Interviewer: The target is an SH3b domain-containing protein from Streptomyces, or one domain of it: MGKLHRLFGVAAASAVMVGTMGAAPAVAVPEGPVTVQGMCPGDPLDLRARALNETVAIKETYYSSSATLKSVPRGTTMAIYGLHTNKYDNLWIKVQYSDRTNDWCGWVYDGWIETYY

The starting minibinder is: MKEISPIKEKDGYLMLQVKHNDNIYLGYVDINTGELYIRQAYGKNEADAFSLDELIEFLKKNFKNPEERRLILLAFLDLWREKRKLKKKKKKKQ

Computed backbone of the complex, before any changes:
């Protein structure tokens, strides 16, 4: 049952992307200020997300190149607040992860999670 | 009958049925455009297209029952994921 999706042949593409990551500001998401730490605005949906991979990154935006706000292990549940298909037609899920003391509101790629009821 | 039916492909759409109590809905995604549709299965209701990005707001506006909204949301996520699988299969065959 291993997750082989993380074995993409993107290692060469990653080297190309290194040159651009050091320059760009992290404000690509236009919907207004969503803090890197804090609750998602609005009400959650009545569905939850569960992390499927050994480590799942909750990202600042709906692009994998964006900063990681928090990483969570397999099995972690998160509240779902939104859906977005990015410019590559990839589905991203807006989630809130909470532990004992903190909340994070960010984006996870649909392929890294399952949705459940 | 199960609440969310298996997906089938017909005439350029992927489609499924959603049942909640006495309400039966048909959901569709256009394989090429990604446009979504939902209508009652046995009525003459017409439905305008909406996008996946609009799905949550569409459901809040048109479906008051939260359990019904949850089922329809799950169904459209299933449709979208299946559309993505088909696009990957087409790219591999070409």
């Amino acid at each position: 049952m291993g997750k082989l999706h993380r074995l993409f042949g993107v290692a060469a593409a990653s080297a190309v992307m290194v040159g651009t990551m050091g320059a760009a500001p992290a404000v690509a998401v236009p919907e207004g200020p969503v803090t890197v730490q804090g609750m998602c605005p609005g009400d959650p949906l009545d569905l939850r997300a569960r992390a499927l991979n050994e480590t799942v990154a909750i990202k600042e935006t709906y692009y994998s190149s964006s900063a990681t706000l928090k990483s969570v292990p397999r099995g972690t549940t998160m509240a779902i607040y939104g859906l977005h298909t990015n410019k590559y037609d990839n589905l991203w899920i807006k989630v809130q992860y909470s532990d004992r003391t903190n909340d994070w509101c960010g984006w996870v790629y649909d392929g890294w999670i399952e949705t459940y009821y | 009958m199960k609440e969310i039916s298996p997906i089938k492909e017909k005439d350029g759409y992927l489609m499924l049925q959603v049942k909640h109590n006495d309400n039966i809905y048909l959901g569709y995604v256009d394989i090429n455009t990604g446009e979504l549709y939902i209508r009652q299965a046995y009525g003459k209701n017409e439905a305008d297209a909406f996008s996946l990005d609009e799905l949550i707001e569409f459901l809040k506006k048109n479906f008051k029952n939260p359990e019904e909204r949850r089922l329809i949301l799950l169904a459209f996520l299933d449709l979208w994921r299946e559309k993505r699988k088909l696009k990957k299969k087409k790219k591999k065959k070409q």

Where do they meet?

Designer: Two binder helices cover the target's Leu45, Leu47, Leu83, Leu91 and Tyr117, with its Asp46, His84, Asp89 and Asp110 offering polar partners. The structures and binding effects here are all computed, not measured.

Interviewer: In the binder's second helix, Arg70 and Leu74 rest on target Leu47 and Tyr117, and Arg70 also on Asp46. Which way does affinity move with Arg70His/Leu74Ser?

Designer: Downward, as predicted. The binder shifts, His70 loses target Asp46, and Ser74 only grazes Leu47. The shorter side chains probably cover this patch less well.

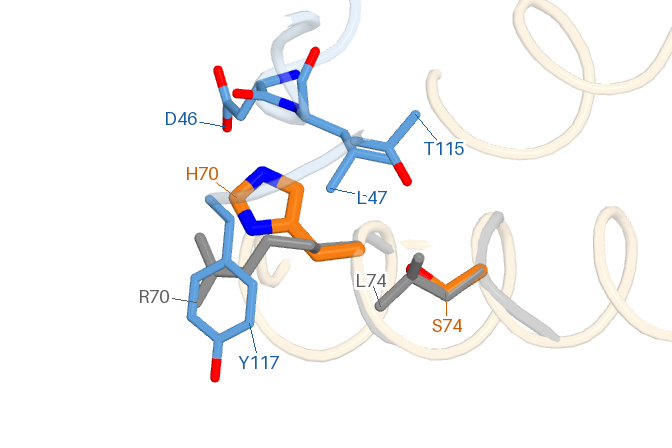
Arg70His/Leu74Ser near target Leu47 and Tyr117, with old side chains gray, new ones orange and target residues blue. Here and below, any dashes link polar atoms that lie close in one sampled model; the text goes by what most predictions agree on, which may be fewer bonds.

Interviewer: Binder Leu55 grazes target Leu83, Glu67 grazes Tyr117, and Leu77 sits against Leu83 and Thr115. Is binding lost with Leu55Lys/Glu67Lys/Leu77Tyr?

Designer: Yes, predicted binding declines sharply, and no reliable complex emerges. Tyrosine may fit poorly at 77, though the three mutations can't be separated.

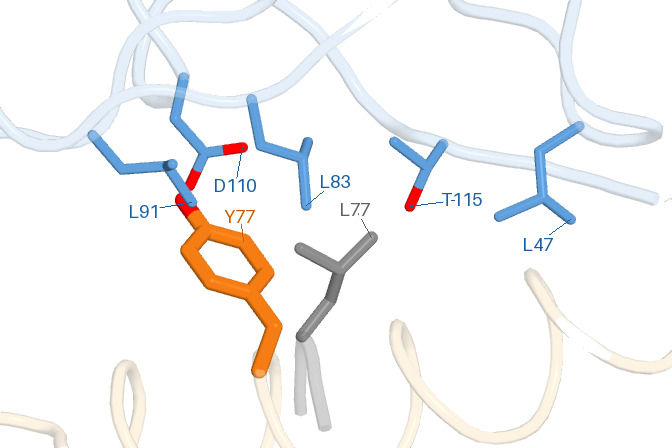
Leu77Tyr, overlaid on the parent pose, near target Leu83 and Thr115.

Interviewer: Leu52, in the binder's first helix, contacts target Leu83, Thr85 and Leu91; binder Leu73 and Leu74 share target Leu47. Would Leu52Asp/Leu73Ile/Leu74Met hurt the grip?

Designer: Yes, it is expected to weaken greatly, leaving the placement uncertain. Burying a charge among leucines is one plausible cost.

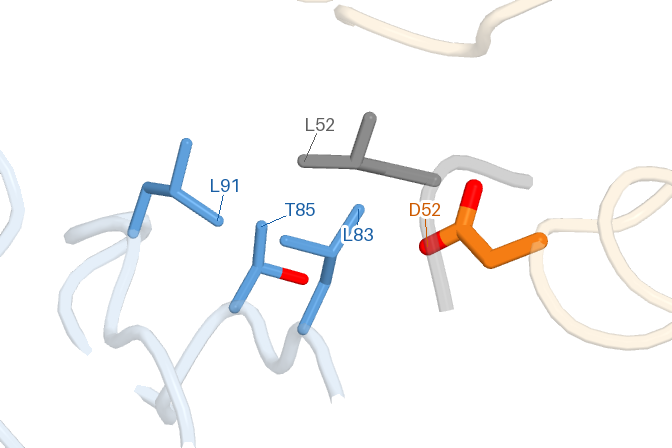
Leu52Asp, overlaid on the parent pose, near target Leu83, Thr85 and Leu91.

Interviewer: Binder Trp80 lies on target Thr85 and Leu91. True or false: Trp80His would favor binding.

Designer: False; it is predicted to disfavor it. Histidine keeps only target Leu91, suggesting its smaller ring cannot span both.

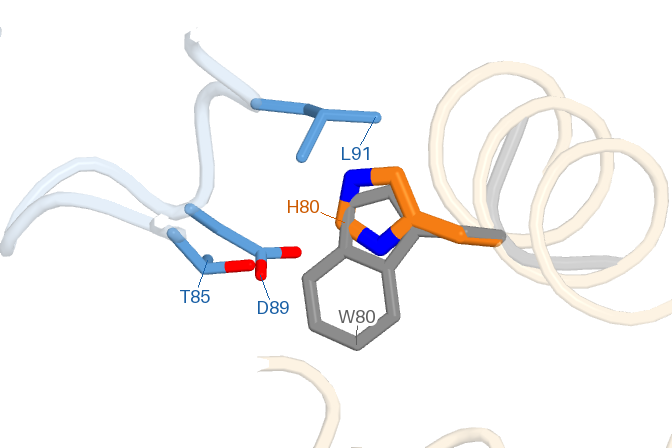
Trp80His beside target Thr85 and Leu91.

Interviewer: Where does Leu77Ile, at the contact with target Leu83 and Thr115, send affinity?

Designer: Down, in the prediction. Ile77 keeps target Thr115 but loses Leu83, and binder Arg84 loses its salt bridge to target Asp89. The isomers are similarly hydrophobic, so shape probably matters.

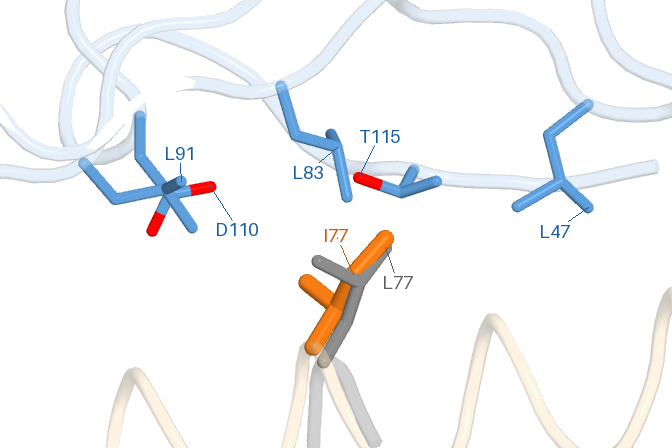
Leu77Ile beside target Leu83 and Thr115.

Interviewer: Binder Leu52 covers target leucines, Leu71 touches Tyr117, and Arg81 forms a salt bridge with Asp110 and a hydrogen bond with Thr115. Is binding lost with Leu52Glu/Leu71Ile/Arg81Leu?

Designer: Yes, heavily in the prediction, with no dependable arrangement. Adding a charge at a greasy contact and removing one from a salt bridge could both contribute.

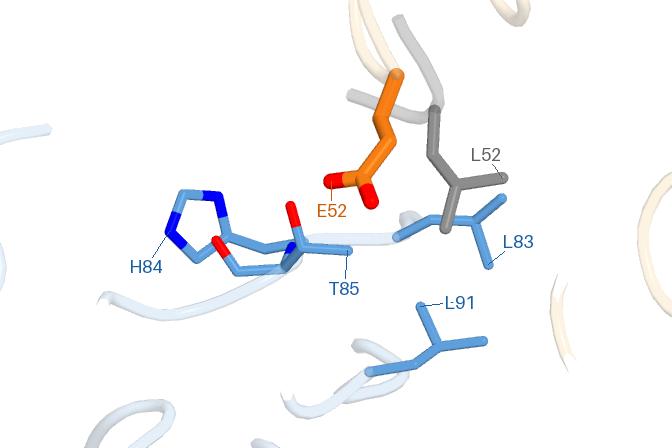
Leu52Glu, overlaid on the parent pose, near target Leu83 and Leu91.

Interviewer: Binder Pro66 brushes target Asp46, Leu71 meets Tyr117, and Leu73 covers Leu45 and Leu47. Would Pro66Tyr/Leu71Tyr/Leu73Val hurt?

Designer: Yes, modelled binding weakens. The tyrosines add hydrogen bonds to the target's Asp46 backbone and Tyr117, but Val73 no longer reaches Leu45. Lost hydrophobic cover may outweigh those bonds.

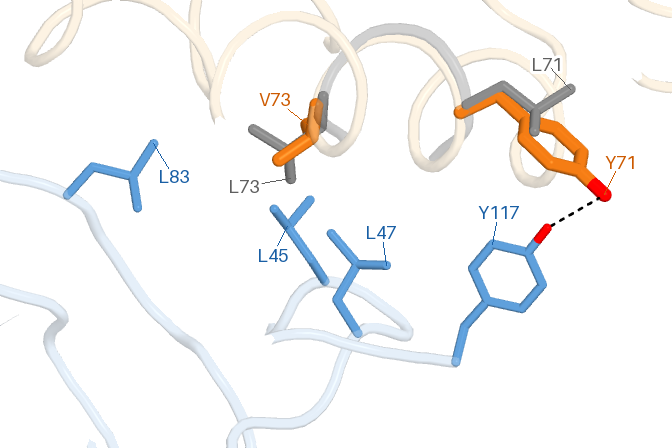
Leu73Val and Leu71Tyr near target Leu45, Leu47 and Tyr117.

Interviewer: Binder Asp53 hydrogen-bonds to target His84 and the Thr85 backbone, while Arg70 and Leu77 lie against target Leu47 and Leu83, respectively. True or false: Asp53Asn/Arg70Val/Leu77Glu would favor binding.

Designer: False; predicted binding falls steeply, without a trustworthy complex. Glutamate at the nonpolar 77 contact is one suspect among three.

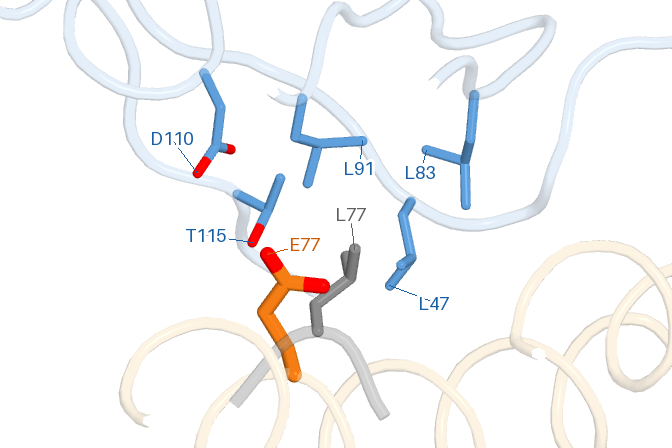
Leu77Glu, overlaid on the parent pose, near target Leu83 and Thr115.

Interviewer: Binder Lys83 forms a salt bridge with target Asp89. Which direction does affinity take with Lys83Arg?

Designer: Upward, by prediction, so this becomes the parent sequence. Arg83 keeps the bridge, while binder Arg84 loses its own to the same aspartate. Arginine's broad charged group may pair better, but the contacts alone don't explain the gain.

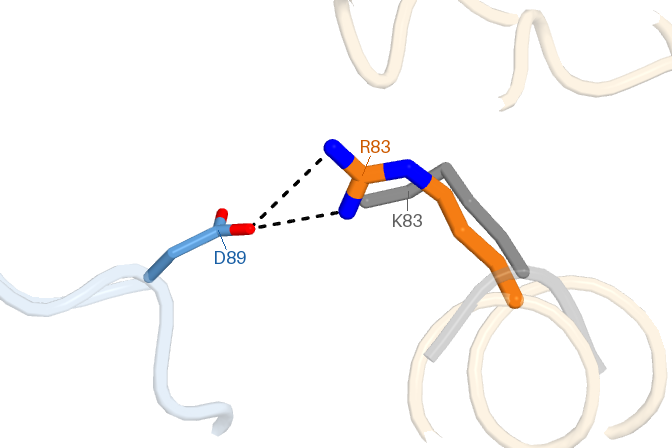
Lys83Arg beside target Asp89.

Interviewer: Binder Leu52 now rests on target Thr85 and Leu91, and Arg83 pairs with Asp89. Is binding lost with Leu52Pro/Arg83Asn?

Designer: Yes, predicted binding drops a long way, and the docking is doubtful. Asparagine cannot form that salt bridge, which may matter, but neither mutation is isolated.

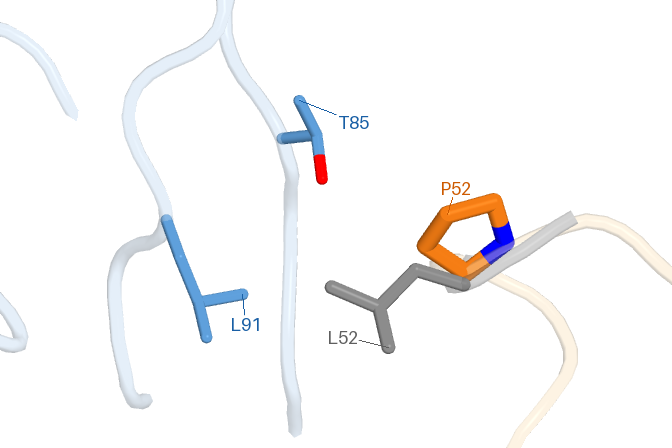
Leu52Pro near target Thr85 and Leu91.

Interviewer: Binder Asp53 bonds to target His84 and Thr85, Arg81 to Asp110 and Thr115, and Arg84 skims Tyr109. Would Asp53Lys/Arg81Lys/Arg84Ile hurt the grip?

Designer: Yes, severely in the prediction, which settles on no clear pose. Reversing one charge and replacing two arginines may disrupt several polar contacts together.

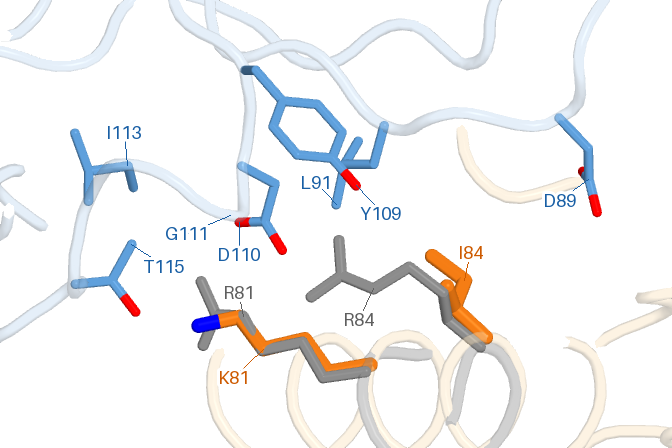
Arg81Lys and Arg84Ile, overlaid on the parent pose, near target Tyr109, Asp110 and Thr115.

Interviewer: Binder Trp80 still spans target Thr85 and Leu91. True or false: Trp80Leu would improve on the parent sequence.

Designer: False; expected binding is weaker. Leu80 only grazes target Leu91, and binder Leu52 slides toward target Leu83 and His84, despite a new bridge from binder Arg69 to target Asp46. Hydrophobicity without tryptophan's breadth seems insufficient.

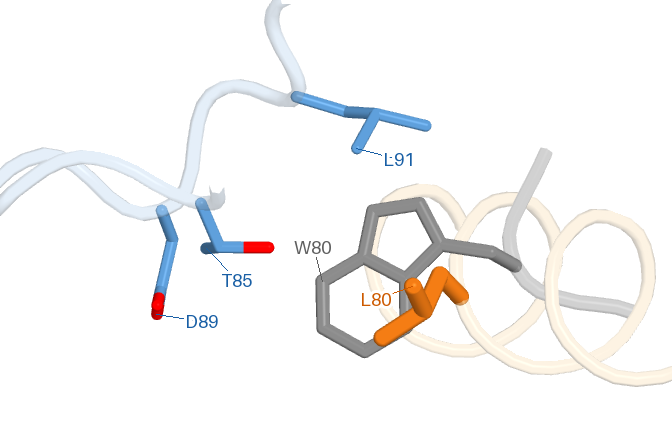
Trp80Leu beside target Thr85 and Leu91.

Interviewer: Binder Leu73 currently touches target Leu47. Which way does affinity go with Leu73Phe?

Designer: Downward in the model. Phe73 reaches target Leu45 and Leu83 too, but binder Ile56 loses target Leu83, and Asp53 loses a hydrogen bond to Thr85. The ring may displace its neighbors.

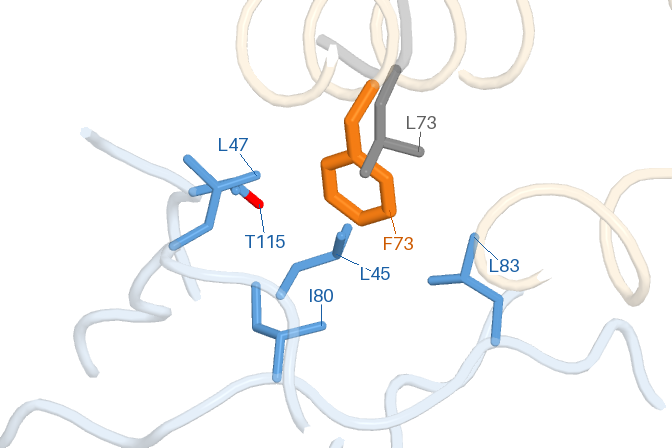
Leu73Phe among target Leu45, Leu47 and Leu83.

Interviewer: Is binding lost with Arg81Tyr, at the link to target Asp110 and Thr115?

Designer: Yes, the predicted decline is large, with no credible placement. This single mutation suggests that arginine's charge and reach matter here.

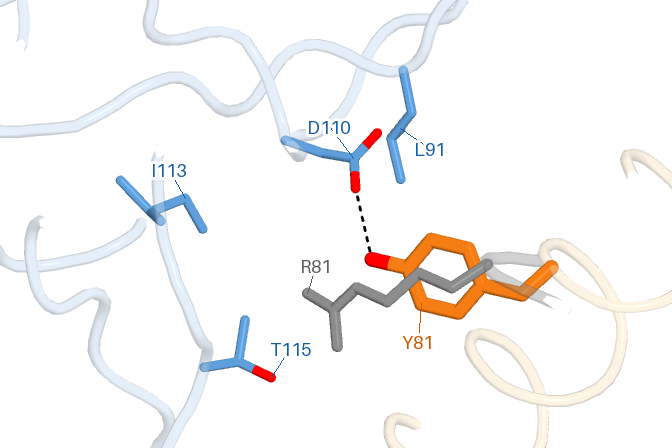
Arg81Tyr near target Asp110 and Thr115.

Interviewer: Binder Asp53 engages target His84 and Thr85, Arg70 lies across Asp46, Leu47 and Tyr117, and Arg83 pairs with Asp89. Would Asp53Ser/Arg70Lys/Arg83His hurt?

Designer: Yes, expected binding weakens greatly and the complex is uncertain. Several polar interactions may suffer at once.

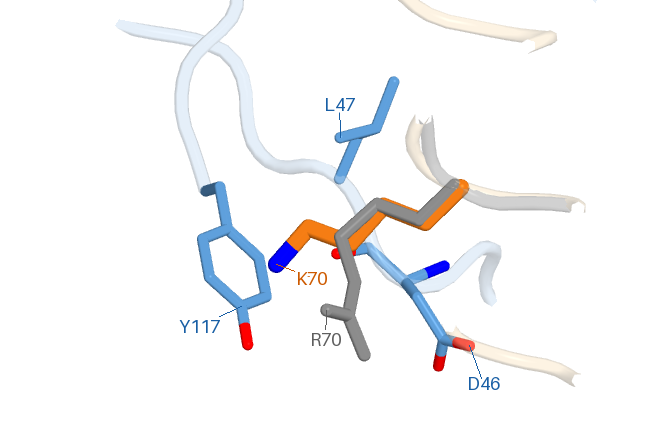
Arg70Lys, overlaid on the parent pose, near target Asp46, Leu47 and Tyr117.

Interviewer: Take those same two arginines, plus binder Trp80 on target Thr85 and Leu91. True or false: Arg70Asn/Trp80Val/Arg83His would favor binding.

Designer: False; it is predicted to disfavor it strongly. Asn70 keeps its partners and adds a hydrogen bond to the target's Leu47 backbone, but Val80 loses Thr85 and His83 has no lasting contact. Those losses probably dominate.

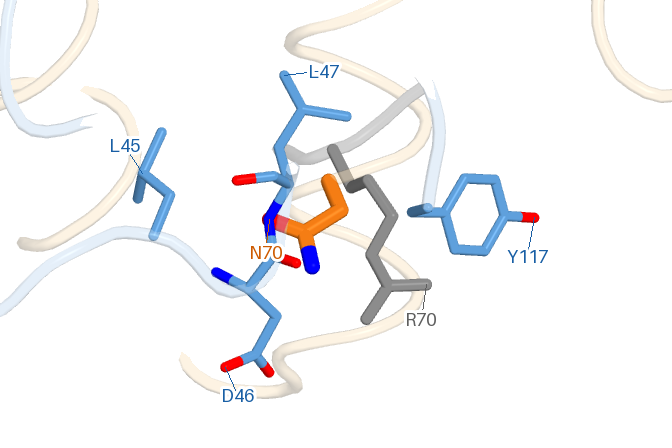
Arg70Asn near target Asp46, Leu47 and Tyr117.

Interviewer: Binder Asn45, in a loop, makes no stable target contact, while Leu52 rests on target Thr85 and Leu91. Where does affinity move with Asn45Pro/Leu52Pro?

Designer: Upward, as computed, giving a new parent sequence. The binder repositions: Pro45 stays clear, Pro52 touches only lightly, and Leu55 replaces Leu77 against target Leu83. The contacts don't explain the gain, though prolines may stiffen the backbone. Evidently Pro52 alone need not account for the Leu52Pro/Arg83Asn result.

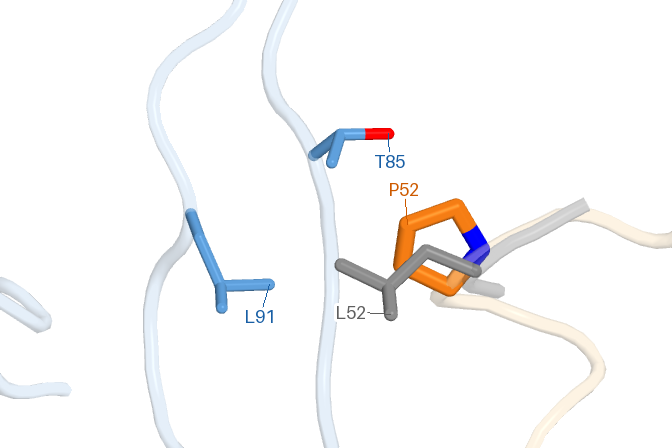
Leu52Pro beside target Thr85 and Leu91.

Interviewer: Binder Arg84 now forms a salt bridge with target Asp110. Is binding lost with Arg84Lys?

Designer: Yes, predicted binding declines. The pose moves, and Lys84 bonds to target Asp89 and Asn90 instead. Keeping the charge apparently isn't enough, and the new bonds leave the cause unclear.

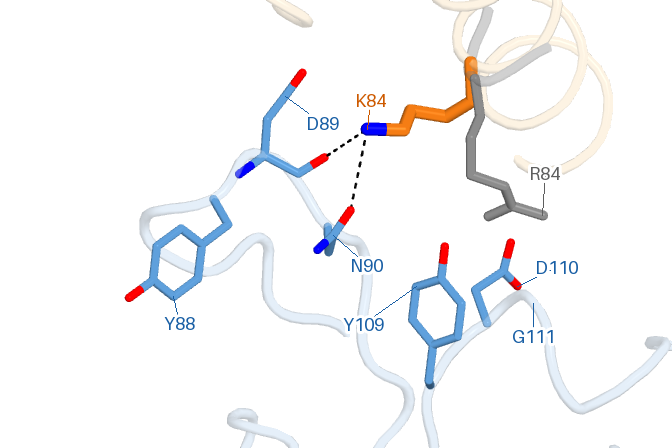
Arg84Lys near target Asp89, Asn90 and Asp110.

Interviewer: Binder Pro52 skims target Leu83, Thr85 and Leu91, Leu71 brushes Tyr117, and Leu74 sits on Leu47, Thr115 and Tyr117. Would Pro52Phe/Leu71Thr/Leu74Met hurt the grip?

Designer: No, it is predicted to improve it, and this variant is kept. In a shifted pose, Phe52 lies against target Leu83 and Leu91, Met74 keeps all three partners, and Thr71 leaves the interface. Binder Leu77 regains target Leu83, and Arg84 trades Asp110 for Tyr109. Fuller hydrophobic cover may help, but no mutation earns the credit alone.

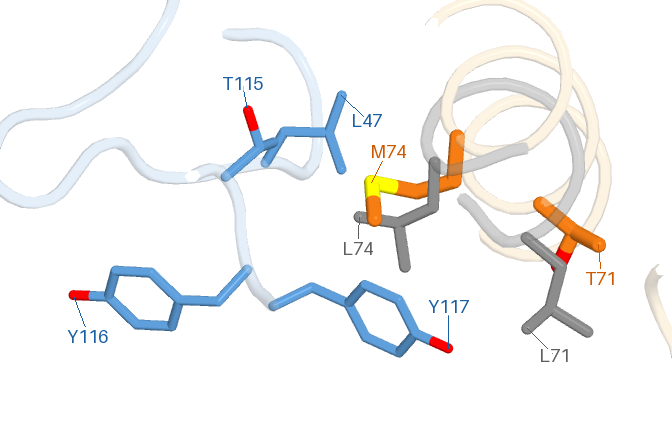
Leu74Met and Leu71Thr near target Leu47, Thr115 and Tyr117.

Interviewer: Which design comes out best overall?

Designer: That one, with Asn45Pro/Leu52Phe/Leu71Thr/Leu74Met/Lys83Arg relative to the start. Its predicted binding is far better, and its interface is confidently modelled: MKEISPIKEKDGYLMLQVKHNDNIYLGYVDINTGELYIRQAYGKPEADAFSFDELIEFLKKNFKNPEERRTILMAFLDLWRERRKLKKKKKKKQ

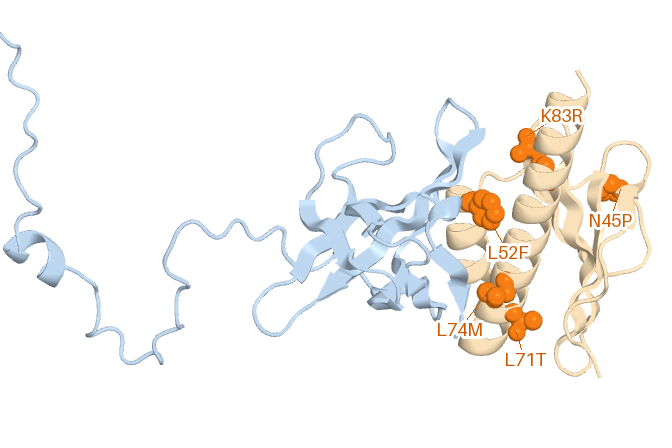
The final complex, target pale blue and binder pale orange, with side chains that differ from the start as orange spheres.

Interviewer: What does this target want from a binder?

Designer: The predictions favor a fitted hydrophobic core. Binder Phe52, Ile56, Leu73, Met74 and Leu77 cover the target's Leu45, Leu47, Leu83 and Leu91, while broad Trp80 spans Thr85 and Leu91. Around that core, they favor binder Asp53 against target His84, Arg70 against Asp46, Arg81 against Asp110 and Thr115, Arg83 and Lys87 against Asp89, and Arg84 bonding near Asn90 and Tyr109. Binder position 71 needs no direct contact.

They disfavor shrinking Trp80, putting isoleucine at 77 or phenylalanine at 73, and swapping Arg81 for tyrosine or Arg84 for lysine. Acidic residues at 52 or 77 also look unfavorable, although they appear only alongside other mutations.